Shaping a Minibinder Against ApaG

The target was ApaG, a small protein from the bacterium Shewanella denitrificans. The binding site lay on the face and edge of a beta sheet and extended to a short helix beside it. All complexes described here were computer models, and the binding outcomes were predicted from them rather than measured.

Target sequence: MSFPIDSIKIKVESHFLAQQSSLLEGKYVFSYTVTIVNLSDINVTLKSRHWIITDANGAESQVKGPGVVGETPTIAPNNAYQYTSGTVFETPVGFMHGRYTMESGLGETFEASIPSFRLAMPGVMQ

Starting binder: MTEEEKRKLAEEIAEEDSKQLSEFIKKEAGKNAKIQIGKHLISIEDLFEKWVEVMYAVYFGEDDQ

This is the structural model for those sequences.
């Protein structure tokens, strides 16, 4: 039986970190908070992340690695997991999307898509 | 920024974020859902206070708090 991937819901919120940014140096620092909700009947464990990151010049980079923020959380049925991380752009606007590799409590490995979101310094065209 | 100003900004961001996050979680999983943040498992009602701590650390902290 394949894990019902639609049972994993993901929302991302982002914030510009003005105090950590330097417009003179072209350093635009953002935080992003990910909320992952498990609507399935079994535990799921986040194993790894893969981010695709695009700045306003169209330059693309990728971040891959185990877990998130040093954790490989197990999310119980009908519960959520939240974490916050950061990223740095050379432009005041950028975009991120990606996927998590997850494992169900029955041992099936699957990917959950992370919806694309915009990161923008306040006052830039929204 | 003074510590008071930092706390106030963290509270303003956390209020907006926790409202959006709580609405999302309630809609998807119901009002009795729990949220795991780090090693803490909290209720939706406690999200705002916890999120103030998180936003303060993200915006102004170099330390784990």
């Amino acid at each position: 039986m394949s894990f019902p991937i639609d049972s994993i819901k993901i929302k991302v919120e982002s914030h510009f970190l003005a105090q950590q940014s330097s417009l003179l140096e072209g350093k635009y620092v953002f935080s992003y908070t990910v909320t992952i909700v498990n609507l399935s009947d079994i535990n799921v464990t986040l194993k790894s992340r893969h981010w695709i990151i695009t700045d306003a010049n169209g330059a693309e980079s990728q971040v891959k690695g185990p877990g998130v923020v040093g954790e490989t959380p197990t999310i119980a049925p009908n519960n959520a997991y939240q974490y916050t991380s950061g990223t740095v752009f050379e432009t005041p606007v950028g975009f991120m999307h990606g996927r998590y590799t997850m494992e169900s409590g029955l041992g099936e490995t699957f990917e959950a898509s992370i919806p694309s979101f915009r990161l923008a310094m306040p006052g830039v065209m929204q | 920024m003074t510590e008071e100003e930092k706390r106030k900004l963290a509270e303003e961001i956390a209020e907006e974020d926790s409202k959006q996050l709580s609405e999302f979680i309630k809609k998807e999983a119901g009002k009795n859902a729990k949220i795991q943040i780090g090693k803490h498992l909290i209720s939706i009602e406690d999200l705002f206070e916890k999120w103030v701590e998180v936003m303060y650390a993200v915006y102004f902290g170099e330390d784990d708090q």

The 65-residue binder laid its first helix across the sheet, paired its first strand with the sheet's edge, and reached target Leu17 and Gln19 with its second helix. Each design made substitutions in the best binder so far, called the reference.

The first design was Lys34→Arg/Gln36→Ile, in the pairing strand. Both original residues made backbone hydrogen bonds to the sheet's edge, and they rested against target Asn79 and Tyr81, respectively. The predicted outcome was a decline in binding. The hydrogen bonds and the Tyr81 contact survived, but packing against Asn79 was lost. Neither substitution could be blamed individually.

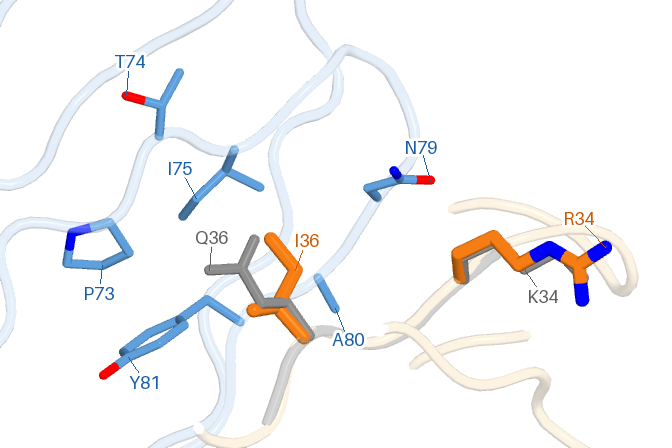
Lys34→Arg/Gln36→Ile near target Asn79, Ala80 and Tyr81, with old side chains gray, new ones orange and target residues blue. The close-ups each come from a single predicted structure, whose polar contacts are dashed; the description keeps to bonds found in a majority of the models.

Next came Asp17→Gln/Gln36→Met. Asp17, in the first helix, hydrogen-bonded to target His15 but lay near the negative charge of target Glu13, while Gln36 touched target Tyr81. The consequence was slightly strengthened predicted binding, and this became the reference. Gln17 still touched His15, without the hydrogen bond, and Met36 kept the strand contacts. Relief of charge repulsion may have helped, as may new packing by binder Leu21 and Glu28.

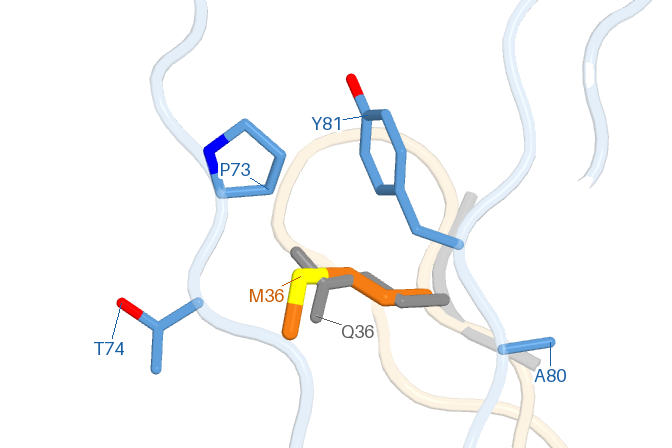
Gln36→Met near target Pro73, Thr74, Ala80 and Tyr81.

Lys34→Arg was then made alone, where the binder backbone bonded to target Asn79 and Ala80. The prediction was better binding, and the arginine was carried forward. It made the same bonds, so the contacts did not explain the gain.

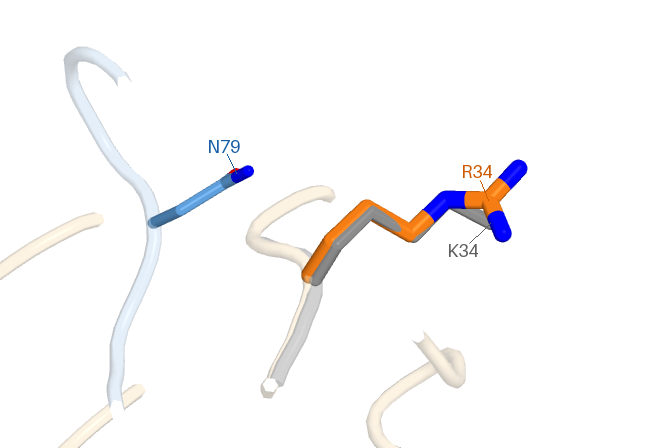
Lys34→Arg beside target Asn79.

Gln17→Asp replaced the glutamine resting on target His15. Judged against the reference, this variant's modeled hold was far looser. The His15 hydrogen bond returned, along with the like-charge approach to target Glu13, and binder Leu21 and Ile25 lost contacts with target Thr33, Gln82 and Ala80. In this setting, repulsion and shifted packing may have outweighed the bond.

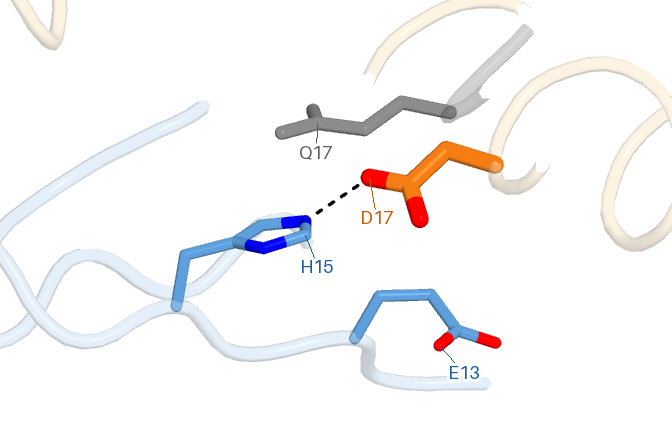
Gln17→Asp beside target Glu13 and His15.

Gln17→Asp/Gln20→Ile/Trp51→Tyr/Tyr59→Arg altered both helices. In the first, Gln17 touched target His15 and binder Gln20 grazed target Lys11 and Glu13; in the second, Trp51 and Tyr59 lay against target Thr33 and Leu17. The computed outcome was an improvement, and the design became the reference. Ile20 now packed against Lys11, whose long hydrocarbon stem can suit a nonpolar partner. Tyr51 hydrogen-bonded to Thr33 and touched target Gln82, while Arg59 kept the Leu17 contact and bonded to the backbone of target Phe16. Together these gains probably offset Asp17, still near Glu13, although no single one could be credited.

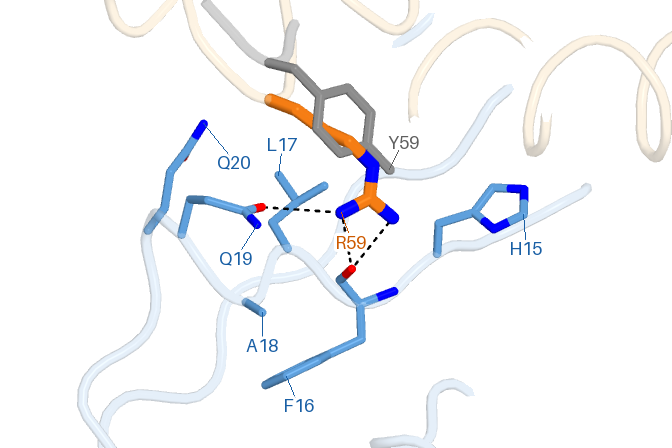
Tyr59→Arg beside the target segment from His15 to Gln20.

Leu47→Glu changed a second-helix residue that only brushed target Gln82. It weakened predicted binding. Glu47 found no lasting partner, and contacts shifted elsewhere, with binder Ile13 leaving target His15. The leucine may have supported the binder's own packing, a role poorly suited to a charged group.

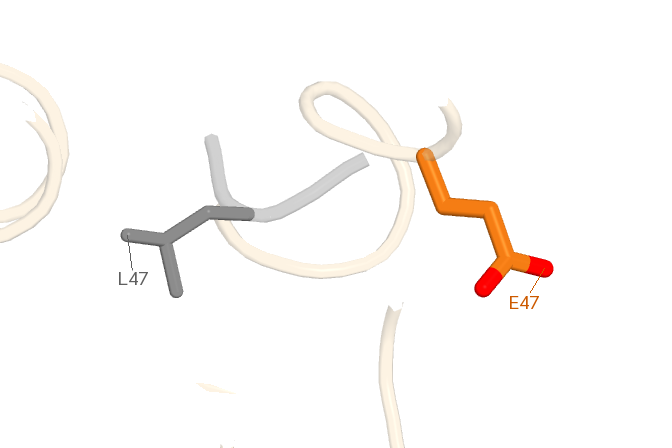
Leu47→Glu, with the old binder superimposed on the new pose.

In Ile20→Arg/Ile37→Ser/Leu47→His/Met55→Ser, the two isoleucines had contacted target Lys11 and Gln82, while Leu47 and Met55 had scarcely reached the target. The prediction was far worse binding. The binder adopted a different pose, with Arg20 forming a salt bridge to target Glu13 and the other new residues making little or no contact. Losing four nonpolar side chains probably cost more than the ion pair supplied.

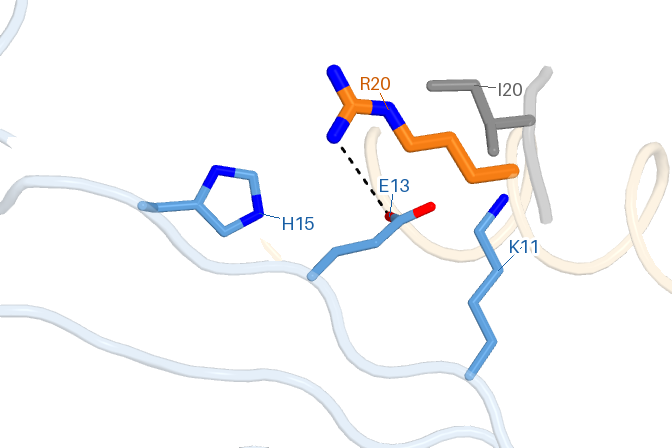
Ile20→Arg near target Lys11, Glu13 and His15.

Glu28→Arg/Ile35→Leu/Met36→Gly/Tyr51→Phe followed. Glu28, in the first helix, had touched target Lys9 and Leu39, Ile35 and Met36 had lined the sheet's edge, and Tyr51 had bonded to target Thr33. The predicted hold was far looser than the reference's, and the binder could not be placed reliably. Flexible glycine may have destabilized the pairing strand, but its effect was not isolated.

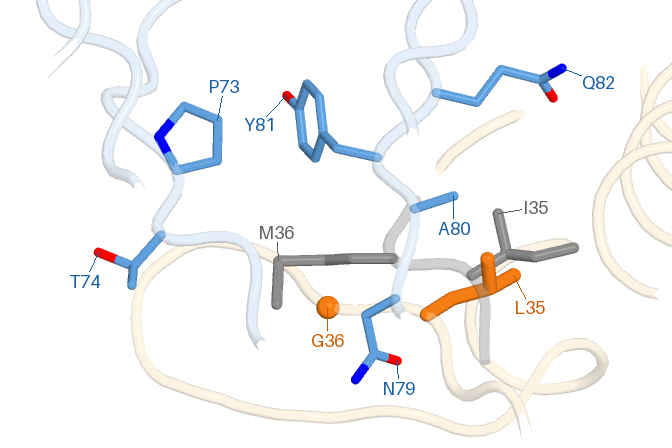
Ile35→Leu/Met36→Gly beside the target strand from Asn79 to Gln82.

Thr2→Ser/Glu28→Arg/Ile35→Leu/Tyr51→Phe repeated three of those substitutions, kept Met36, and changed Thr2, which had no stable target contact. The outcome was a large decline in predicted binding, so these three did not need the glycine to fare badly. Arg28 still touched target Lys9 and Leu39, and Leu35 spread over target Ala80, Tyr81 and Gln82. Phe51, lacking a hydroxyl, lost the bond to target Thr33, and it no longer packed against Gln82. Those losses and a positive charge beside Lys9 were plausible causes.

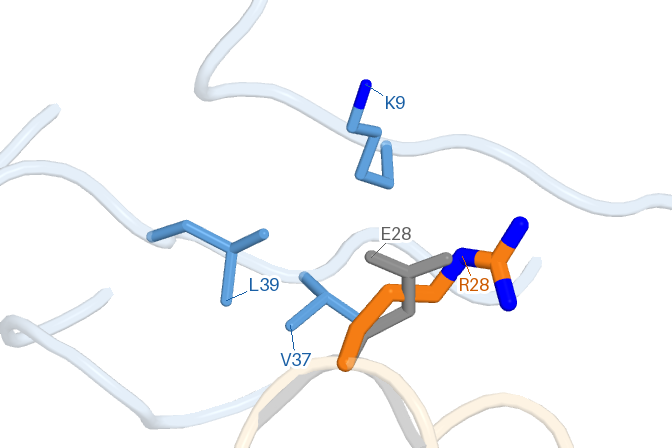
Glu28→Arg near target Lys9, Val37 and Leu39.

Ile20→Glu/Tyr51→Asn/Met55→Thr/Arg59→His replaced the partners of target Lys11, Thr33 and Phe16, along with the marginally contacting Met55. The consequence was greatly weakened predicted binding, with no dependable pose. Shorter or more polar side chains may have covered the sheet poorly, even though glutamate could in principle pair with Lys11.

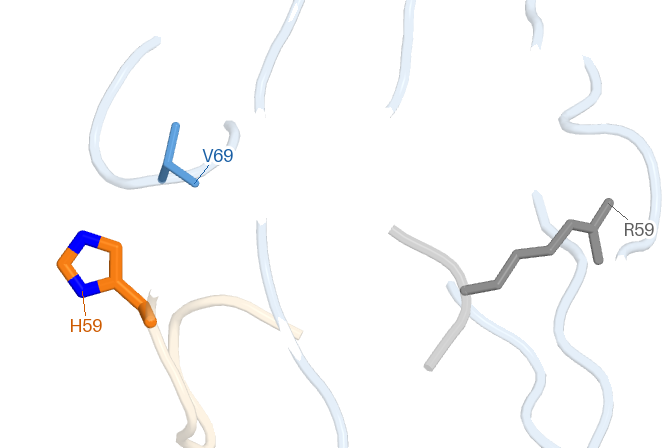
Arg59→His and target Val69, with the old binder superimposed on the new pose.

In Ile25→Arg/Ala33→Ser/Met36→Arg/Arg59→Tyr, Ile25 had rested on target Thr35 and the loop residue Ala33 had skimmed target Asn78 and Asn79. Met36 had paired with the sheet's edge and Arg59 with target Phe16. Binding was predicted to be far worse, and the model settled on no trustworthy arrangement. A charge at the packed position 25 was one possible cause.

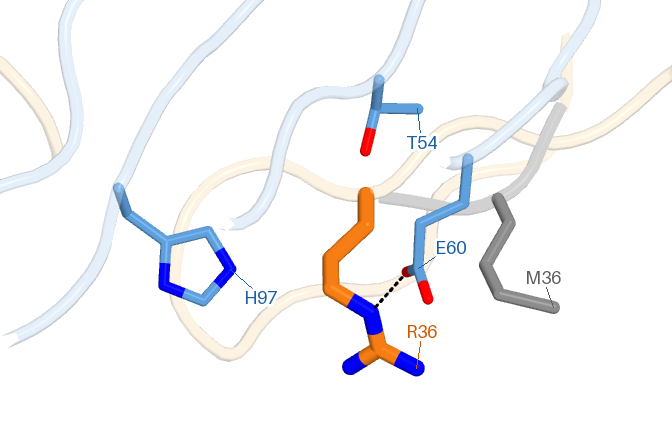
Met36→Arg and target Thr54, Glu60 and His97, with the old binder superimposed on the new pose.

Phe24→Asp changed a first-helix ring that lay across target Lys9, Ile10, Lys11, Thr35 and Val37. Against the reference, the computed hold was far looser, and no reliable pose remained. Despite its lysines, this patch apparently needed broad nonpolar cover, which a small carboxylate could not provide.

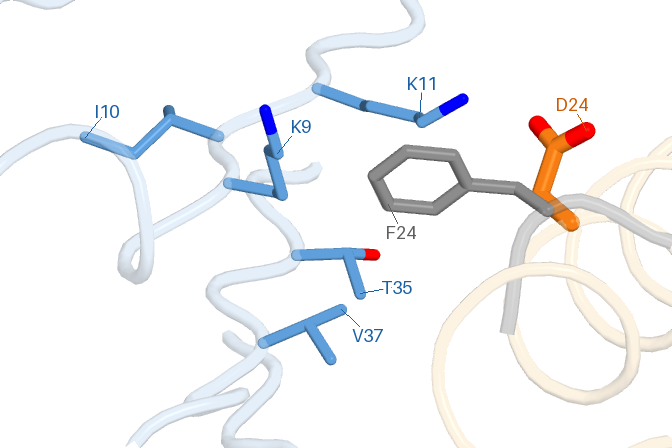
Phe24→Asp among target Lys9, Ile10, Lys11, Thr35 and Val37.

Arg34→Lys revisited the strand residue bonded to target Asn79 and Ala80. The predicted outcome was essentially no change, and the reference stood. Lys34 kept both backbone bonds and added packing against Asn79. Arginine's earlier advantage therefore seemed to depend on the surrounding sequence.

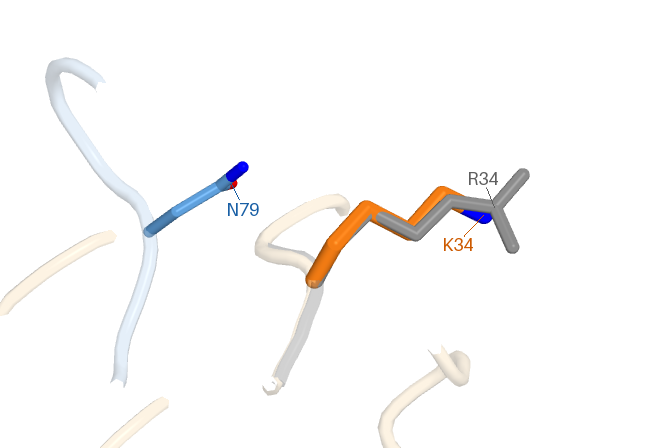
Arg34→Lys beside target Asn79.

Met36→Gly/Ile37→Ser/Gly38→Lys/Leu41→Glu ran from the pairing strand into the second strand. Met36 and Ile37 had packed against target Tyr81 and Gln82, while Gly38 and Leu41 had made only glancing contacts. The result was much weaker predicted binding and an uncertain placement. Removing nonpolar side chains and a loop glycine may have disrupted the hairpin that presented the strand.

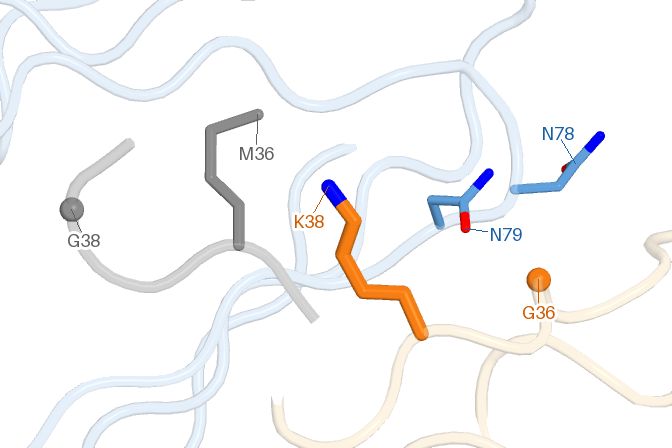
Met36→Gly/Gly38→Lys and target Asn78 and Asn79, with the old binder superimposed on the new pose.

Met36→Gln/Glu45→Asp changed the partner of target Tyr81 and a second-helix residue with no persistent target contact. The prediction showed no real difference, and neither substitution was kept. Gln36 still touched Tyr81 and bonded to target Ala80 and Gln82, suggesting that either long, unbranched side chain suited this backbone pairing.

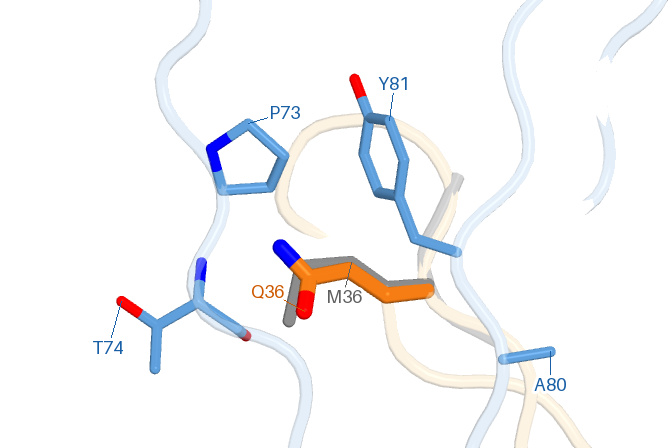
Met36→Gln near target Pro73, Thr74, Ala80 and Tyr81.

In Glu28→Trp/Arg34→Ser/Ile37→Leu/Gly38→Arg, Glu28 had contacted target Lys9 and Leu39, Arg34 and Ile37 had lined the sheet's edge, and Gly38 had grazed target Glu71 and Gln82. The modeled hold was far looser than the reference's. Without a credible pose, contacts could not explain the loss.

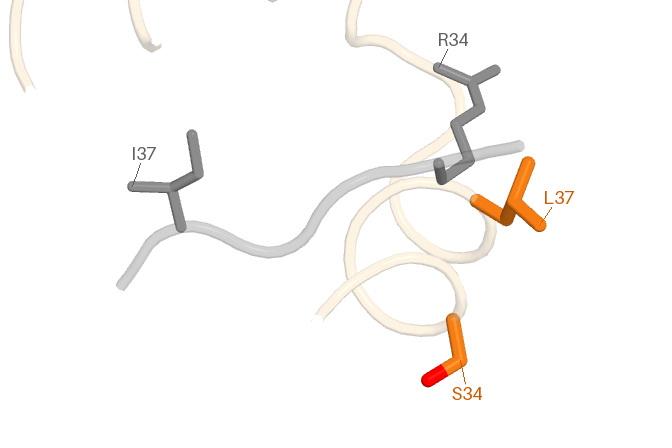
Arg34→Ser/Ile37→Leu, with the old binder superimposed on the new pose.

Arg34→Lys/Met36→Gln restored the starting residues at two positions bonded to target Asn79, Ala80 and Gln82. Predicted binding was roughly preserved, and the reference was retained. The backbone bonds all persisted, again suggesting that the pairing mattered more than the choice between these side chains.

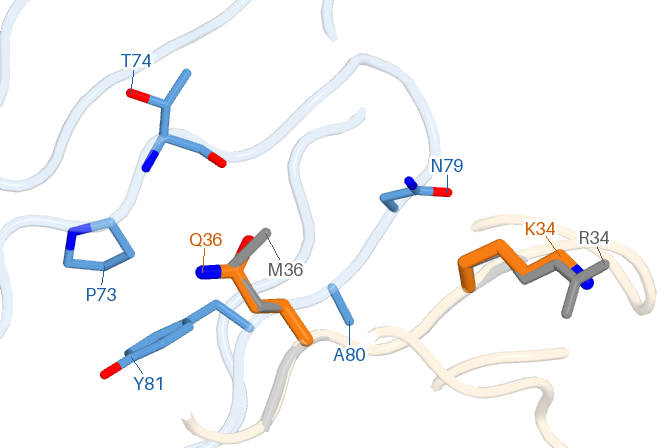
Arg34→Lys/Met36→Gln near target Asn79, Ala80 and Tyr81.

The best design overall was the fifth, predicted to bind far better than the start and modeled with a confident interface. With Asp17 restored, its net substitutions were Gln20→Ile/Lys34→Arg/Gln36→Met/Trp51→Tyr/Tyr59→Arg.

Final binder: MTEEEKRKLAEEIAEEDSKILSEFIKKEAGKNARIMIGKHLISIEDLFEKYVEVMYAVRFGEDDQ

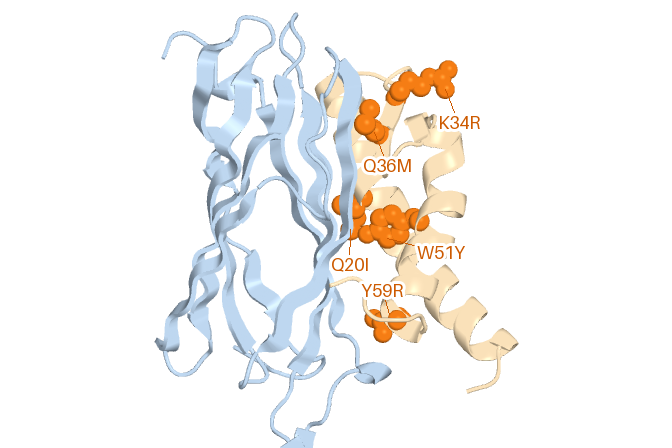
The final complex, with the target pale blue, the binder pale orange and side chains that differ from the start as orange spheres.

The predictions favored nonpolar cover of the sheet face, most clearly by a large side chain such as binder Phe24 over target Lys9, Lys11, Thr35 and Val37, flanked by binder Ile20 and Ile25. At the sheet's edge they favored an intact binder strand, with arginine or lysine at 34, methionine or glutamine at 36, and isoleucines retained at 35 and 37. In the second helix, the favored combination used side chains that both packed and hydrogen-bonded: Tyr51 against target Thr33, and Arg59 against target Phe16 and Leu17.

The predictions disfavored acidic residues at binder positions 24 and 47, and Asp17 near target Glu13 fared well only alongside other helix substitutions. Glycine at 36, arginine at 28, replacement of Gly38 and loss of the Tyr51 hydroxyl also appeared best avoided, although each was tested only in combination.